Interviewer: The target is immunity protein 26 from Thermomonosporaceae. Every structure and outcome discussed here is a model's prediction; none has been measured in a laboratory.
Target sequence: MPNMEILKPSRRKLREGDVFAFRVPRAGEHFMFGRVIRVDMPMGDSPMPGDNLVYLYGHRSKEKVPELGALTVDDLLVPPKFINRQPWLKGFFENVVHAPLEDSDVLARHCFRKPLKEVYVNDRGDVLAERIEPCGFFALDSYLTLDDAISEALGVAPASD
Starting binder sequence: METETLTIRLYSPEKAEAALASLKAAGFSDKISRRELERFVKENFGRVDPSYRKDSSPKKRLGFSVSGNNLTLVRPAPKR

Computed backbone of the complex, before any changes:
């Protein structure tokens, strides 16, 4: 069982600019938030065709409604991540508001390290000359590996199976 | 006896065979937790797209195998 609380499962299609809430009860009573940056990405831009790129923010709120101005690229809980729709289908992420992305909502450059290599790529199929922070991992998470990453960032022990 | 089947789809048969070889070389048993297996595949092969199924069919061969793009683990289903 993940550390993330099940909120409201949904099968609705994701849109760029969707803001979603999640909560880890073991880390406190607050909600945290993320944003959908890209959807249904092509192979090469992401590790798998159909992946989505998301940000997860450090901003916390007692209510499931975010303070949108606090959702900034300077305050990411973890580096950007590629995920499928499982977190929404299972109800760990719940879309709560939508706003079109503006340039300031998106990192000017993305950086991801490829598995087992000192090779860095962006989300557009380019190999980078050097590591750029924040540096994510060029891999598709499951909702279980996502829960591990969120738990670690929040200082809570990973869930057991 | 009921079984469960954990299937992880890799991008190619070559990657599925490499994942199997890596699991064997690392000494992981067929008792590996779902979370550990998913972490290993993500960290080494850059993707986790698992599916899980319980099956009462007695014909399934236990253990790890590869078929096409799929790395599969069949094991006795947990009772709890």
């Amino acid at each position: 069982m993940p550390n993330m609380e099940i909120l409201k499962p949904s099968r609705r299609k994701l849109r760029e600019g969707d803001v979603f809430a999640f909560r880890v009860p073991r880390a406190g009573e607050h909600f945290m938030f993320g944003r959908v940056i890209r959807v249904d990405m092509p192979m090469g831009d992401s590790p798998m065709p159909g992946d989505n790129l998301v940000y997860l923010y450090g901003h916390r709120s007692k209510e499931k409604v975010p303070e949108l101005g606090a959702l900034t690229v300077d305050d990411l809980l973890v580096p950007p991540k590629f995920i499928n729709r499982q977190p929404w289908l299972k109800g760990f992420f719940e879309n709560v508001v939508h706003a079109p992305l503006e340039d300031s909502d998106v990192l000017a450059r993305h950086c991801f390290r490829k598995p087992l290599k000192e090779v860095y790529v962006n989300d557009r199929g380019d190999v980078l000359a050097e590591r750029i922070e924040p540096c994510g991992f060029f891999a598709l998470d499951s909702y279980l590996t996502l829960d591990d990453a969120i738990s670690e960032a929040l200082g809570v022990a990973p869930a057991s199976d | 006896m009921e079984t469960e089947t954990l299937t992880i789809r890799l991008y190619s048969p070559e990657k599925a065979e490499a994942a199997l070889a890596s699991l064997k070389a690392a000494g992981f048993s067929d008792k590996i937790s779902r979370r550990e297996l998913e972490r290993f595949v993500k960290e080494n092969f850059g993707r986790v797209d698992p599916s899980y199924r319980k099956d009462s069919s007695p014909k399934k061969r236990l253990g790890f195998s590869v078929s096409g793009n799929n790395l599969t683990l069949v094991r006795p289903a947990p009772k709890r």
The first design makes one swap in the binder, glycine 46 to leucine, in a loop. Would it bind the target weaker than the starting binder, or stronger?

Designer: Weaker, most likely. The model finds no settled placement on the target for either version, so there are no contacts to explain the result. The starting binder remains the incumbent, with Gly46 in place.

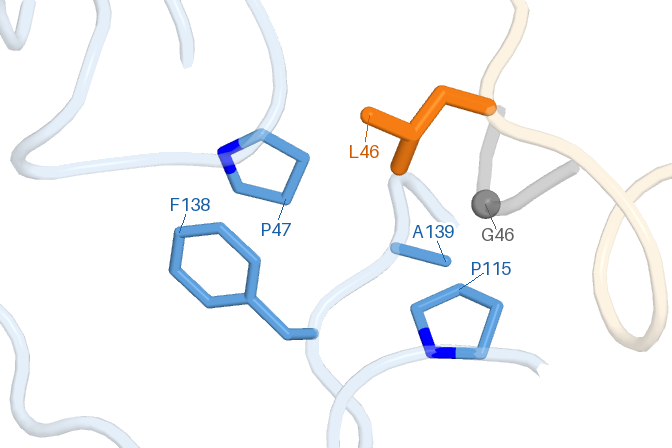
Binder residue 46, glycine 46 to leucine, with target residues Pro47, Pro115, Phe138 and Ala139; the old side chain is gray, the new one orange and the target blue. Only one of the repeated predictions is pictured each time, with dashes for its possible hydrogen bonds; a bond that most other predictions lack is treated as absent in the text.

Interviewer: The next design pairs serine 22 to alanine, in the first helix, with arginine 47 to isoleucine, in the loop beside Gly46. Does the pair improve binding to the target?

Designer: Yes, by a large margin in the prediction. The complex now settles, with the binder's Ile47 packed against the target's Leu140 and Asp141. Ala22 has no steady contact. An apolar side chain plausibly suits Leu140 better than a charged one, but the swaps arrive together, so neither can claim the gain. Both carry forward in the new incumbent.

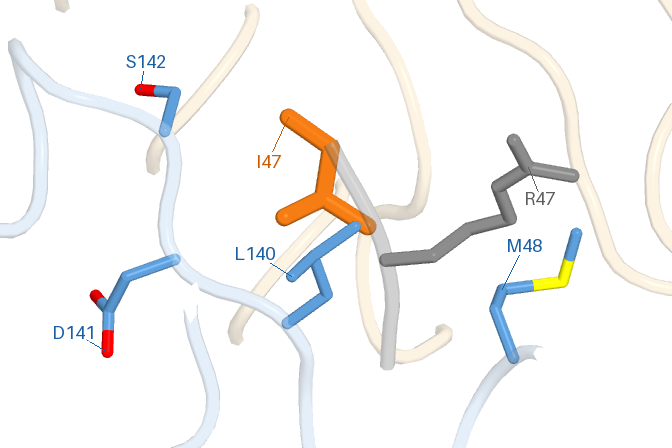
Arginine 47 to isoleucine on the binder, near target residues Met48, Leu140, Asp141 and Ser142.

Interviewer: Glutamate 38 to aspartate, in the binder's second helix. Would this swap impair recognition of the target?

Designer: True, the prediction is that recognition is impaired, though not drastically. Glu38 hydrogen-bonds to the target's Ser142, and Asp38 still does. What disappears is a contact elsewhere, between the binder's Tyr11 and the target's Met48. The shorter acid may hold its bond less comfortably, but the contacts only partly account for the drop. Glu38 stays.

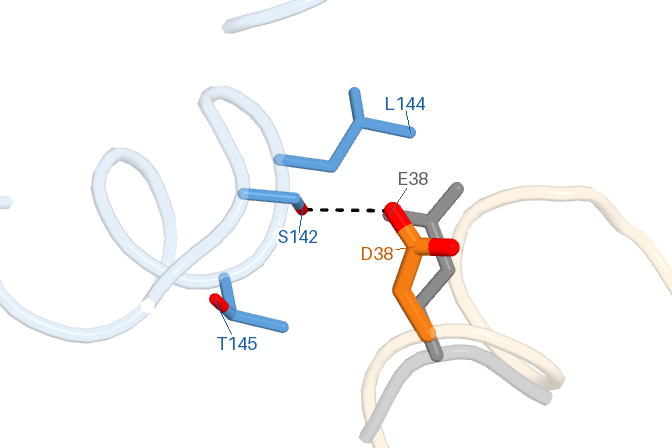
Glutamate 38 to aspartate on the binder, with target residues Ser142, Leu144 and Thr145.

Interviewer: Now arginine 34 to leucine, in the same helix. Weaker than the incumbent, or stronger?

Designer: Weaker, most likely, and by a lot. Arg34 lies against the target's Leu144, while its backbone hydrogen-bonds to the target's Asp161. With Leu34, the model no longer settles on a placement. The likely cost is the positive charge, which suits a neighborhood containing Asp161. Arg34 stays.

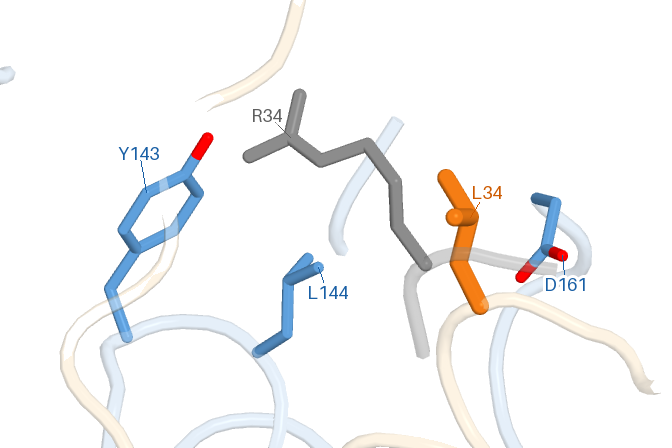
Arginine 34 to leucine on the binder, with target residues Tyr143, Leu144 and Asp161.

Interviewer: Its neighbor next: arginine 35 to leucine. Does that improve binding?

Designer: Yes, the model expects tighter binding. Arg35 has plenty to lose: salt bridges with the target's Asp147, Asp148 and Asp161, side-chain hydrogen bonds to the backbone of Leu144 and Ala159, and packing on Leu144, Asp148 and Ala159. Leu35 gives up the charged contacts and packs on Leu144, Thr145 and Asp148. An apolar side chain against Leu144 may be worth more here than those salt bridges. Leu35 joins the incumbent.

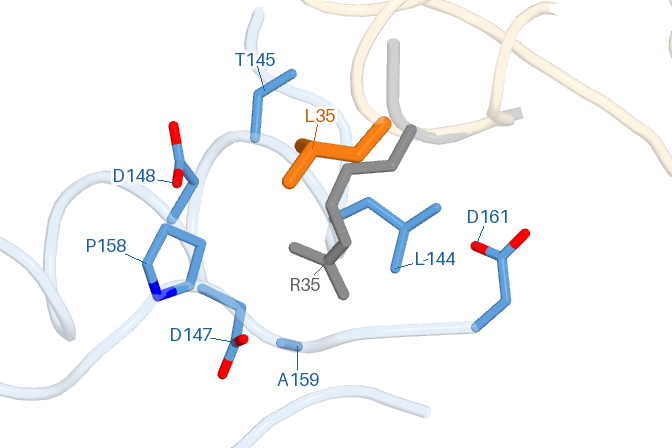
Arginine 35 to leucine on the binder, with target residues Leu144, Thr145, Asp147, Asp148, Pro158, Ala159 and Asp161.

Interviewer: A double swap: arginine 9 to valine, in the first strand, and glutamate 38 to tryptophan, in the second helix. Does it impair recognition?

Designer: True, and severely, according to the model. Arg9 only grazes the target's Met48. Glu38 does more, hydrogen-bonding to Ser142 and packing on Leu144. With both changed, no settled placement remains. Tryptophan lacks glutamate's negative charge and is far bulkier, which may be the larger problem, but the pair can't be separated. The incumbent keeps Arg9 and Glu38.

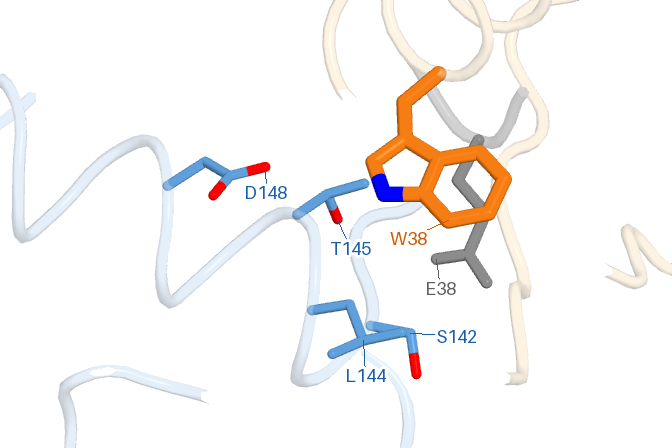
Glutamate 38 to tryptophan on the binder, with target residues Ser142, Leu144, Thr145 and Asp148.

Interviewer: Two loop positions: serine 33 to leucine and aspartate 49 to glycine. Weaker or stronger?

Designer: Much weaker, most likely. In the incumbent, Ser33 lightly touches the target's Asp161, and Asp49 makes slight contact with Met48, Asn84 and Leu140. The double variant has no settled placement. Such light contacts don't explain so large a fall, and the result doesn't say which swap matters more. Both original residues stay.

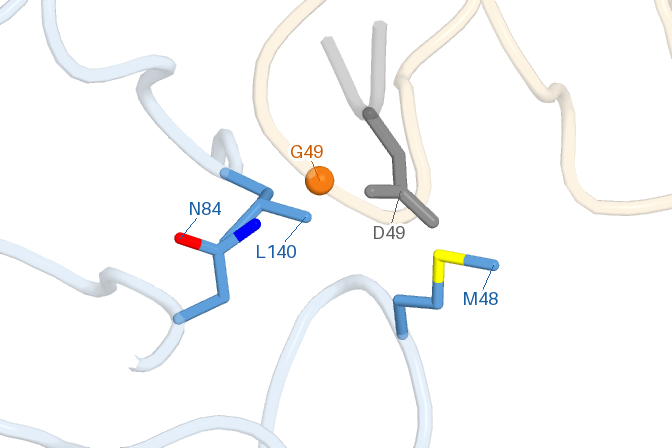
Aspartate 49 to glycine on the binder, with the variant laid onto the earlier design's pose, near target residues Met48, Asn84 and Leu140.

Interviewer: Arginine 34 to tyrosine, combined with isoleucine 47 to serine. Does this improve binding?

Designer: No, the prediction is much worse binding. Arg34 hydrogen-bonds to the target's Tyr143 and packs on Leu144; Ile47 lightly touches Pro47, Met48 and Leu140. Neither set of contacts survives in a settled model. Tyrosine lacks arginine's charge, and serine offers little apolar surface, so either could contribute. The incumbent is unchanged.

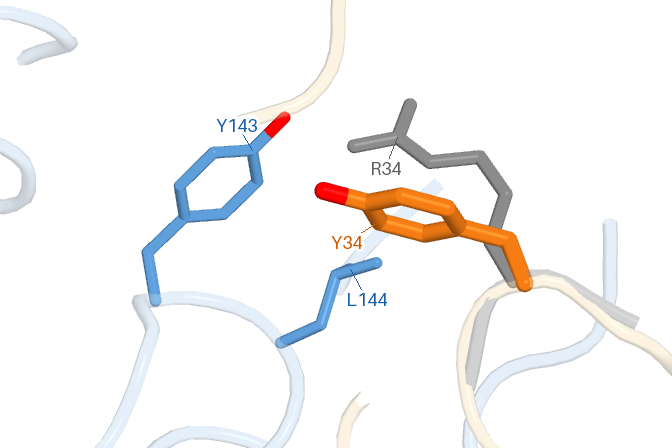
Arginine 34 to tyrosine on the binder, with the variant laid onto the earlier design's pose, near target residues Tyr143 and Leu144.

Interviewer: Back to the loop, with glycine 46 to aspartate. Would that impair recognition?

Designer: True, the model predicts a large loss. Gly46 pairs with the target's Leu140 through a backbone-to-backbone hydrogen bond. With Asp46 the placement is no longer settled. Glycine has no side chain, so a likely reason is that anything larger crowds this close approach. Gly46 stays.

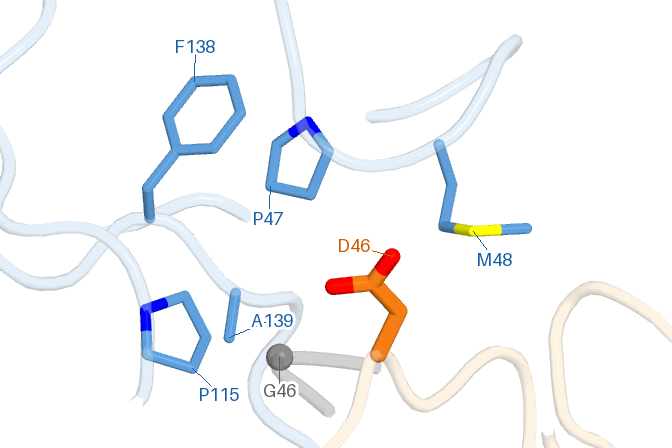
Glycine 46 to aspartate on the binder, with target residues Pro47, Met48, Pro115, Phe138 and Ala139.

Interviewer: Asparagine 44 to threonine, in the second helix. Weaker or stronger?

Designer: Probably neither; the predicted binding is roughly equal. Asn44 packs on the target's Leu116, while Thr44 lightly touches Pro115 and Leu116. Some contacts elsewhere also go: Tyr11 with Met43, Arg34's hydrogen bond to Tyr143, and Leu35 with Thr145. Both side chains are small and polar, which may be why the swap is tolerated. With no clear gain, the incumbent keeps Asn44.

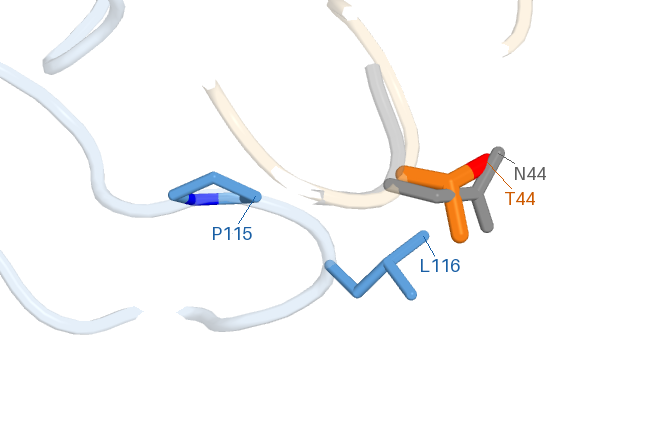
Asparagine 44 to threonine on the binder, with target residues Pro115 and Leu116.

Interviewer: Another helix pair: arginine 34 to serine and lysine 42 to phenylalanine. Does it improve binding?

Designer: No, the model makes it far worse. Arg34 has its contacts with Tyr143 and Leu144. Lys42 forms a salt bridge with the target's Asp141 and packs on Phe137, Ala139, Asp141 and Thr145, despite sitting near the like-charged Lys81. The variant has no settled placement. Both swaps remove a positive charge from a site with several aspartates, a plausible cause, though their shares are unknown. Arg34 and Lys42 stay.

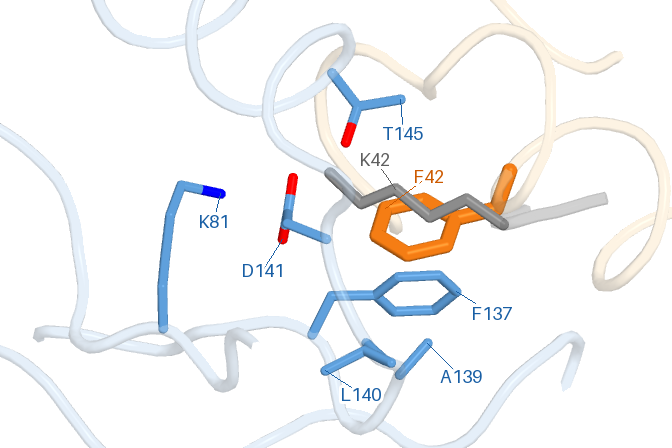
Lysine 42 to phenylalanine on the binder, with target residues Lys81, Phe137, Ala139, Leu140, Asp141 and Thr145.

Interviewer: Valine 48 to leucine, in the loop, is a modest change. Does it impair recognition?

Designer: True, and the predicted loss is large. Val48 shares a backbone-to-backbone hydrogen bond with the target's Leu140 and packs on Ser142. Leu48 keeps the Ser142 contact and adds Thr145, but the backbone bond is gone. The larger side chain may push the loop out of position. Val48 stays.

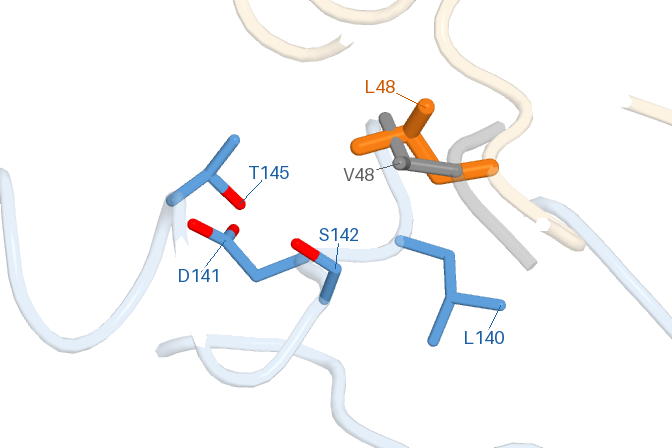
Valine 48 to leucine on the binder, with target residues Leu140, Asp141, Ser142 and Thr145.

Interviewer: Glycine 46 to asparagine, together with proline 50 to glutamate at the start of the binder's second strand. Weaker or stronger?

Designer: Far weaker, most likely. Gly46 brings its backbone bond to Leu140, and Pro50 packs on the target's Ser142. With both replaced, the model has no settled placement. Asn46 adds a side chain where there was none, and Glu50 brings a charge; the test can't divide the blame. The incumbent stands.

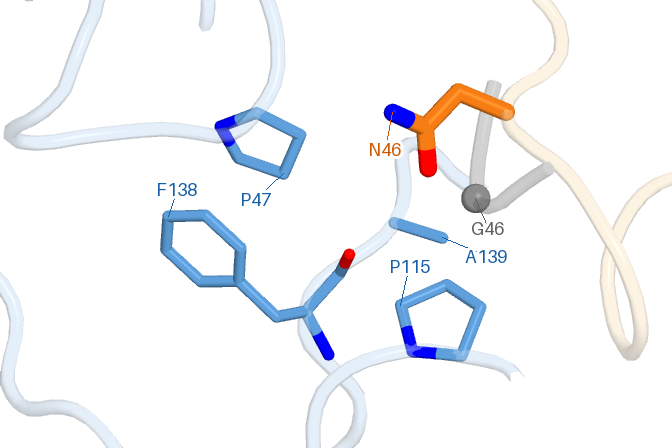
Glycine 46 to asparagine on the binder, with target residues Pro47, Pro115, Phe138 and Ala139.

Interviewer: Valine 48 to tyrosine. Does a large aromatic improve binding there?

Designer: No, predicted binding is much worse. Tyr48 packs on the target's Met48, but Val48's backbone bond to Leu140 and its contact with Ser142 are lost. So are Gly46's backbone bond to Leu140 and Lys42's packing on Ala139. As with leucine, extra bulk probably disturbs the loop. Val48 stays.

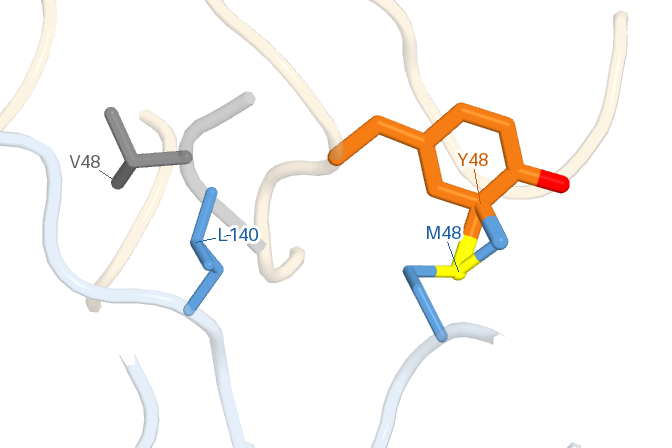
Valine 48 to tyrosine, with the old binder laid onto the new pose, near target residues Met48 and Leu140.

Interviewer: Proline 50 to histidine, on its own this time. Does it impair recognition?

Designer: True, by a large predicted margin. His50 still packs on Ser142 and adds Tyr143; Arg34's backbone bond to Asp161 and a Val48 contact with Met48 also appear. Against that, Gly46 loses its backbone bond to Leu140, Lys42 its packing on Ala139, and Tyr11 its contact with Met43. Replacing a compact apolar residue with a larger polar one may unsettle the neighboring loop. Pro50 stays.

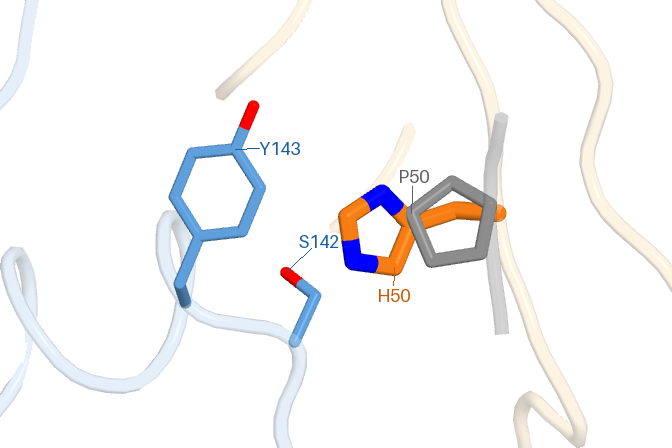
Proline 50 to histidine on the binder, with target residues Ser142 and Tyr143.

Interviewer: Asparagine 69 to glutamate, in a loop away from the interface. Weaker or stronger?

Designer: Stronger, most likely. Neither side chain has a steady contact with the target. Elsewhere, Arg34's backbone gains a hydrogen bond to Asp161, while Tyr11 loses Met43, Arg34 loses its packing on Leu144, and Leu35 loses Thr145. Those changes don't explain the gain. Glu69 enters the incumbent.

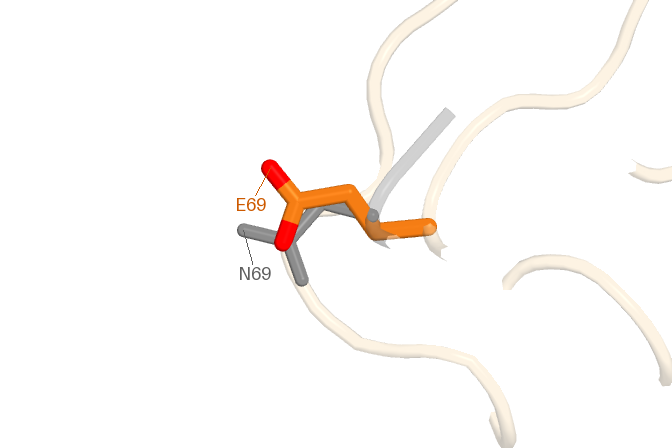
Asparagine 69 to glutamate on the binder, with no target residue close enough to be drawn.

Interviewer: Which design finishes as the overall best?

Designer: That last one, carrying Ala22, Leu35, Ile47 and Glu69. It is predicted to bind far better than the starting binder, with a well-settled interface.
Final binder sequence: METETLTIRLYSPEKAEAALAALKAAGFSDKISRLELERFVKENFGIVDPSYRKDSSPKKRLGFSVSGENLTLVRPAPKR

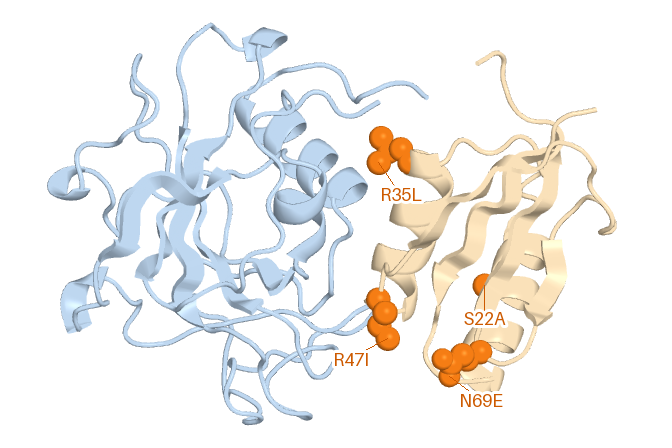
The whole final complex, with the target in pale blue, the binder in pale orange, and the side chains that differ from the starting binder as orange spheres.

Interviewer: So what does this target want from a binder?

Designer: The predictions favor a helix and the loop after it, set against the target's 137–148 stretch and Asp161. On the helix, position 35 favors an apolar leucine against Leu144. Position 34 favors arginine: leucine alone fails badly in the model, and tyrosine and serine do too, though in pairs. Position 38 favors glutamate, bonded to Ser142; even aspartate is worse. Lys42 looks valuable for its salt bridge with Asp141, but its only test is shared with a swap at Arg34. Position 44 accepts asparagine or threonine.

In the loop, the predictions favor glycine at 46 and valine at 48, whose backbones pair with Leu140. Avoid side chains at 46 and extra bulk at 48. Isoleucine at 47 looks better than arginine or serine, though each comparison includes a second swap. Keep proline at 50, since histidine alone is much worse and glutamate fails as part of a pair. Glu69 helps in the prediction for reasons the contacts don't show.

The broader lesson is that charge pays selectively: losing salt bridges at 35 is tolerated, while losing arginine at 34 is not. A new contact doesn't guarantee a gain either, as Leu48 and His50 show, when the loop's backbone pairing is lost.